Interviewer: A phenylalanine lies in a proline-flanked loop of our target, a response regulator receiver domain-containing protein from Rhodospirillales bacterium URHD0017. The binder is a nanobody, numbered sequentially rather than by an antibody scheme.

The target: MTGTRVLVVEDESLLAETLCDLMRDGGCEPVGPAATVAEALRLIEQGGIDVALLDIRLKQETSFAVAYALRQRGIPWLFLTSYAQHQLPDDLGDALLVEKPFSPPALIETVRRLAEGLPCQSSVASRT

The starting nanobody: EVQLVESGGGLVQPGGSLRLSCAASGFLLMYFDMSWVRQAPGKGLEWVSYIDSDDGSTNYADSVKGRFTISRDNSKNTLYLQMNSLRAEDTASYYCARVSYKNGRYTVWGQGTLVTVSS

Designer: Every structure and binding effect here is inferred by computation, not observed.

Interviewer: The binder's Leu28, in CDR1, rests on target Leu14, Leu15 and Thr18. Its Tyr101, in CDR3, covers target Leu22, Asp25, Pro104, Pro105 and Ile108. Do arginine in place of Leu28 and alanine in place of Tyr101 disrupt association?

Designer: Yes, severe disruption is predicted, with no reliable pose. Both remove hydrophobic packing, but their effects cannot be separated.

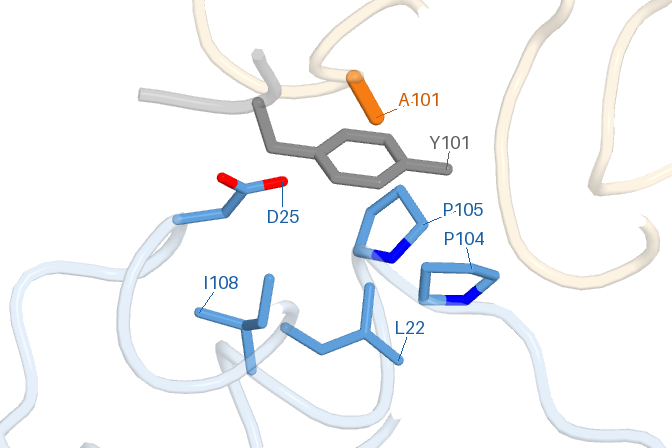
Alanine in place of Tyr101 near target Leu22, Asp25 and Pro104, with the old side chain gray, the new orange and the target blue. Dashes in these pictures mark polar contacts in a single prediction; the discussion ignores those that don't recur across predictions.

Interviewer: Binder Tyr31, in CDR1, contacts target Thr18, Pro101, Phe102 and Pro104. Would binding be better or worse with isoleucine there?

Designer: Much worse, the prediction says, and no convincing complex emerges. A shorter, branched side chain probably cannot span that surface.

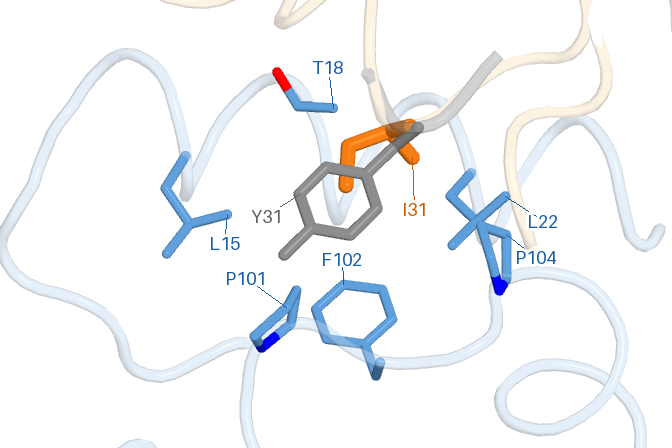
Isoleucine in place of Tyr31, by target Thr18, Pro101 and Phe102.

Interviewer: Is asparagine in place of Leu28, against the target's leucines, expected to increase affinity?

Designer: No, a large decrease is expected, and the pose becomes uncertain. A polar amide is presumably a poor partner for leucines.

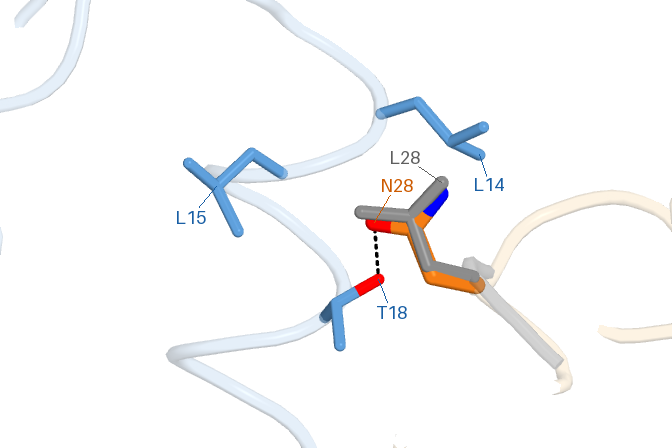
Asparagine in place of Leu28, by target Leu14, Leu15 and Thr18.

Interviewer: Besides its packing, Tyr101 makes a backbone hydrogen bond to target Asp25. Does serine in its place disrupt association?

Designer: Yes, predicted association weakens. Serine keeps that bond and adds another to Asp25, while binder Phe32 gains contact with target Thr18. Those apparently cannot replace the ring's packing.

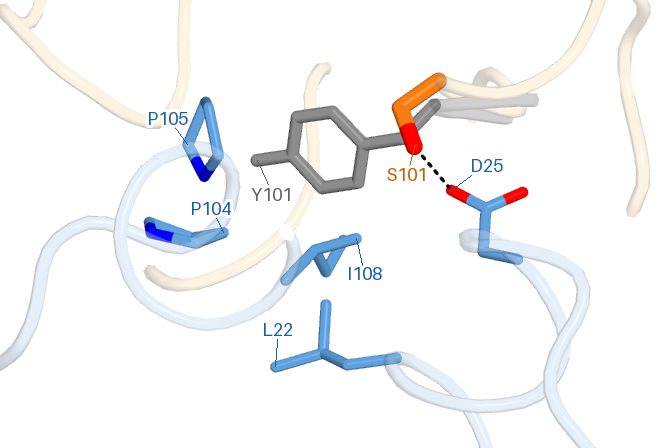
Serine in place of Tyr101, by target Leu22, Asp25 and Pro104.

Interviewer: Binder Thr107, in CDR3, has no lasting contact with the target. Better or worse with serine?

Designer: Better, by prediction, so this becomes the working design. Serine makes no lasting contact either, leaving the gain unexplained.

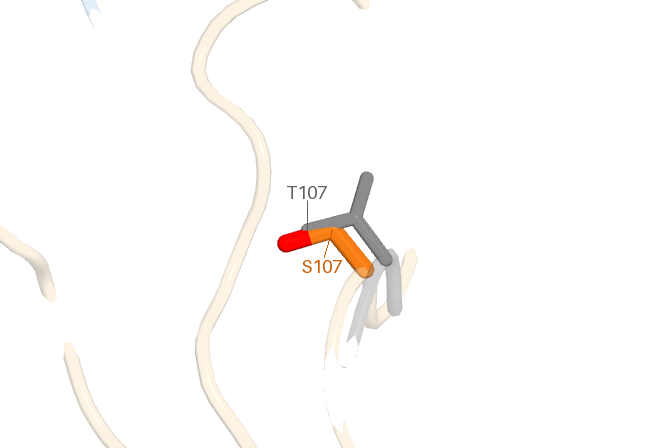
Serine in place of Thr107, with no target residue close enough to draw.

Interviewer: Is histidine in place of Tyr31, against target Thr18 and the phenylalanine loop, expected to raise affinity?

Designer: No, a steep drop is expected, without a dependable pose. Its ring may be too small and polar.

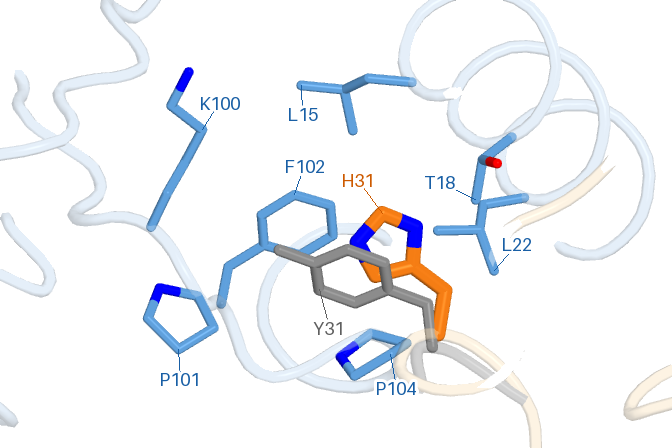
Histidine in place of Tyr31, overlaid near target Thr18, Pro101 and Phe102.

Interviewer: Does glutamate in place of Tyr101, on the patch around target Leu22 and Asp25, disrupt association?

Designer: Yes, badly, in the model. Glutamate holds no stable contact, and binder Lys102 loses its backbone hydrogen bond to Asp25. Losing the ring and bringing like charges together probably both hurt.

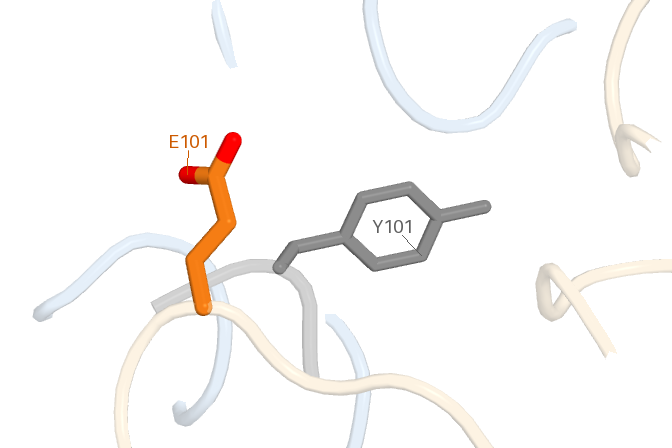
Glutamate in place of Tyr101, overlaid, with no target residue close enough to draw.

Interviewer: Binder Asp33, in CDR1, makes no regular target contact. Better or worse with proline?

Designer: The prediction is better, and proline joins Ser107 in the working design. It also stays off the target, and the backbone bond from Lys102 to target Asp25 disappears. Proline might stiffen the loop, but the contacts don't explain the improvement.

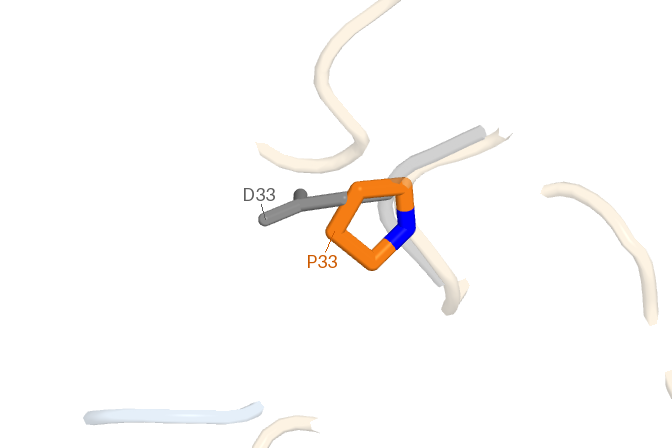
Proline in place of Asp33, with no target residue close enough to draw.

Interviewer: Leu28 packs on the target's leucines and Thr18, while binder Asp54, in CDR2, hydrogen-bonds to target Ser103. Is isoleucine in place of both expected to increase affinity?

Designer: Yes, an increase is expected, and both substitutions enter the working design. Ile28 keeps the leucine contacts and a backbone hydrogen bond to Thr18, though it stops packing on Thr18. Ile54 trades the hydrogen bond for packing on target Pro104. Nonpolar contact plausibly suits both spots, but neither substitution can be credited alone.

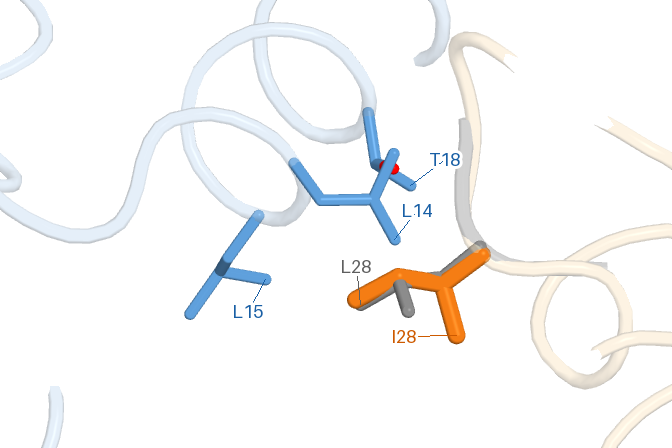
Isoleucine in place of Leu28, by target Leu14, Leu15 and Thr18.

Interviewer: Does lysine in place of Tyr31, against target Thr18 and the loop, disrupt association?

Designer: Yes, the predicted disruption is large. The binder shifts to another pose, where lysine finds no consistent partner. A flexible, charged chain seems a poor stand-in for a flat ring.

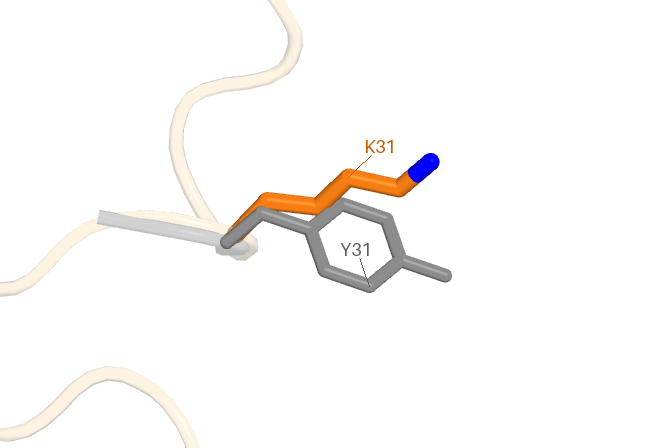
Lysine in place of Tyr31, overlaid, with no target residue close enough to draw.

Interviewer: Binder Arg98, in CDR3, forms a salt bridge with target Asp21. Better or worse with isoleucine?

Designer: Far worse, as modelled, with no trustworthy pose. Isoleucine cannot pair with a carboxylate, so it probably removes an anchor.

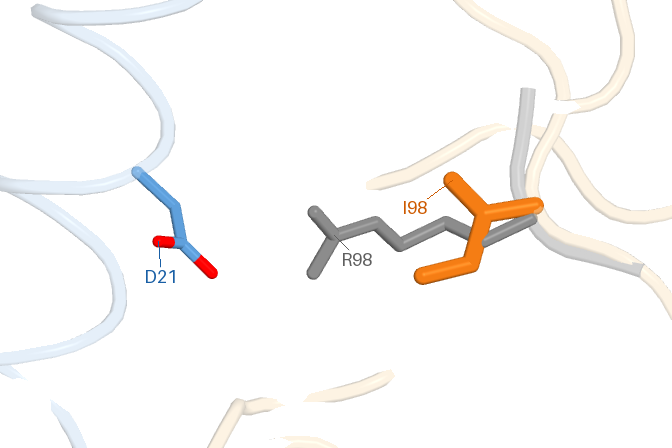
Isoleucine in place of Arg98, overlaid near target Asp21.

Interviewer: Is valine in place of Ile54, which leans on target Pro104, expected to increase affinity?

Designer: No, little change is expected, and isoleucine stays. Valine only grazes Pro104, which suggests that close packing there contributes little.

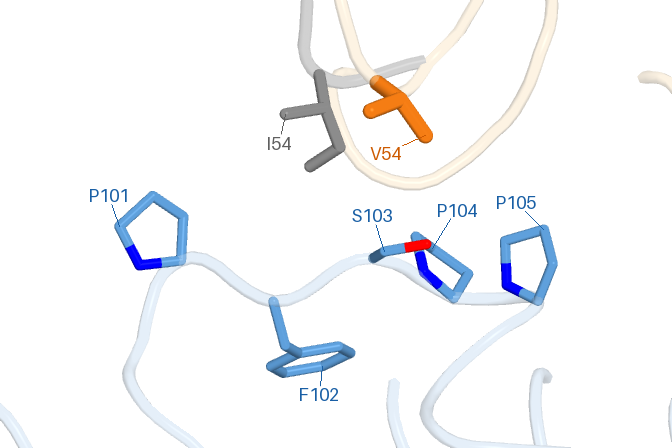
Valine in place of Ile54, by target Ser103, Pro104 and Pro105.

Interviewer: In the working design, CDR3's Ser100 hydrogen-bonds to target Asp25. Does tyrosine in its place disrupt association?

Designer: Yes, strongly, the model says. Tyrosine packs on Asp25 without the hydrogen bond, and binder Phe32 gains contact with target Thr18. However, Tyr101 loses its packing on target Asp25 and Ile108, and Lys102 comes off Asp25. The extra bulk probably displaces the loop.

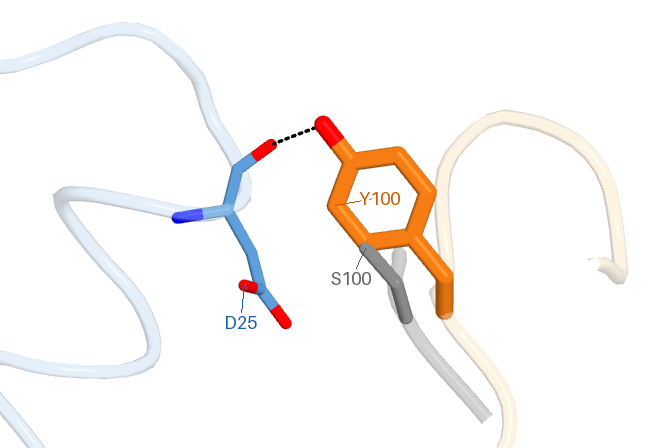
Tyrosine in place of Ser100, by target Asp25.

Interviewer: Better or worse with phenylalanine in place of Tyr31, whose contacts include target Pro101?

Designer: Much worse, by prediction. The ring still meets target Thr18, Phe102 and Pro104, but both it and binder Met30 lose Pro101. Tyrosine's hydroxyl may supply needed reach or help position CDR1.

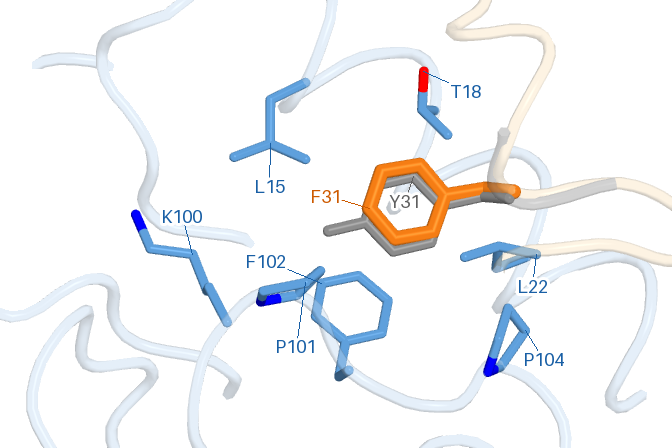
Phenylalanine in place of Tyr31, by target Thr18, Pro101 and Phe102.

Interviewer: Ile28 sits on target Leu14 and Leu15, and Ser100 bonds to target Asp25. Are asparagine in place of Ile28 and lysine in place of Ser100 expected to increase affinity?

Designer: No, a large decrease is expected. Asparagine gains packing and another hydrogen bond at target Thr18 but loses Leu15. Lysine hardly reaches Asp25 despite its opposite charge, and Tyr101 and Lys102 lose the same contacts as with tyrosine at 100. Either substitution could be responsible, though asparagine alone also fares badly in the starting design.

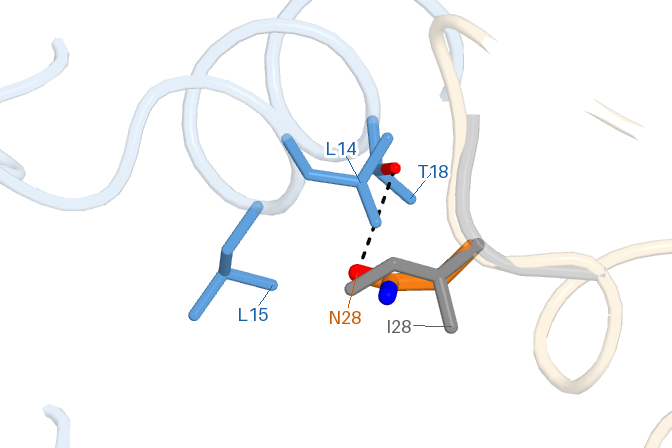
Asparagine in place of Ile28, by target Leu14, Leu15 and Thr18.

Interviewer: Does glutamate in place of Tyr31, against target Thr18 and the loop, disrupt association?

Designer: Yes, heavy disruption is predicted, and no credible pose remains. This largely nonpolar surface probably offers a carboxylate little.

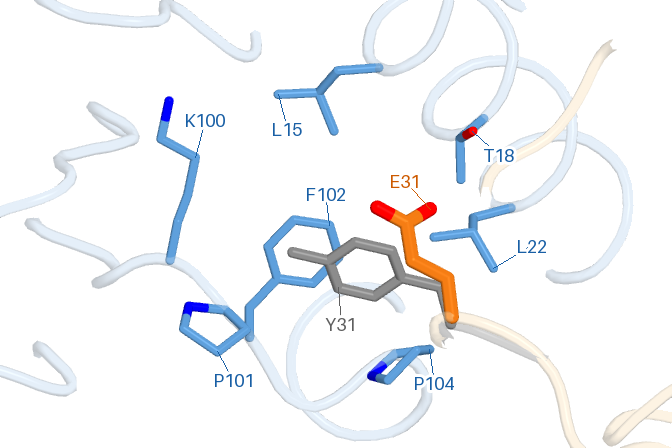
Glutamate in place of Tyr31, overlaid near target Thr18, Pro101 and Phe102.

Interviewer: Which design is best overall?

Designer: The one carrying Ile28, Pro33, Ile54 and Ser107. It is predicted to bind far better than the start, with a confidently modelled interface.

Its sequence: EVQLVESGGGLVQPGGSLRLSCAASGFILMYFPMSWVRQAPGKGLEWVSYIDSIDGSTNYADSVKGRFTISRDNSKNTLYLQMNSLRAEDTASYYCARVSYKNGRYSVWGQGTLVTVSS

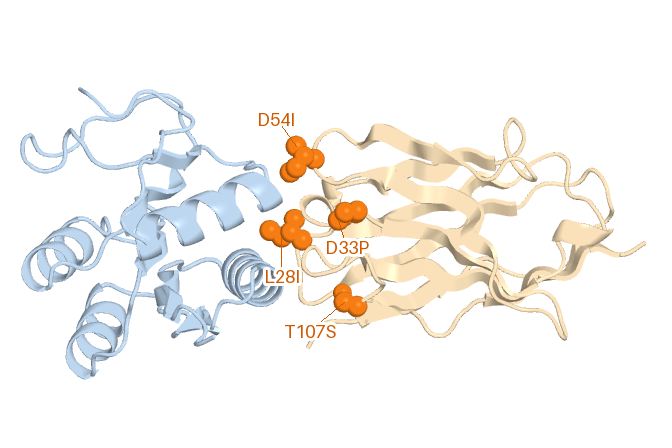
The final complex, with the target pale blue, the binder pale orange and side chains that differ from the start as orange spheres.

Interviewer: What does this target want from a binder?

Designer: The predictions favor two tyrosines on the binder: Tyr31 against target Thr18 and the phenylalanine loop, and Tyr101 across target Leu22, Pro104, Pro105 and Ile108. They favor leucine or isoleucine at binder position 28 for the target's leucines, Arg98 to pair with target Asp21, and a small hydrogen-bonding Ser100 beside target Asp25. Binder position 54 accepts isoleucine or valine, while Pro33 and Ser107 appear to help indirectly.

They argue against polar or charged side chains on the hydrophobic patches, bulk at position 100, giving up the salt bridge, and replacing Tyr31, even with phenylalanine.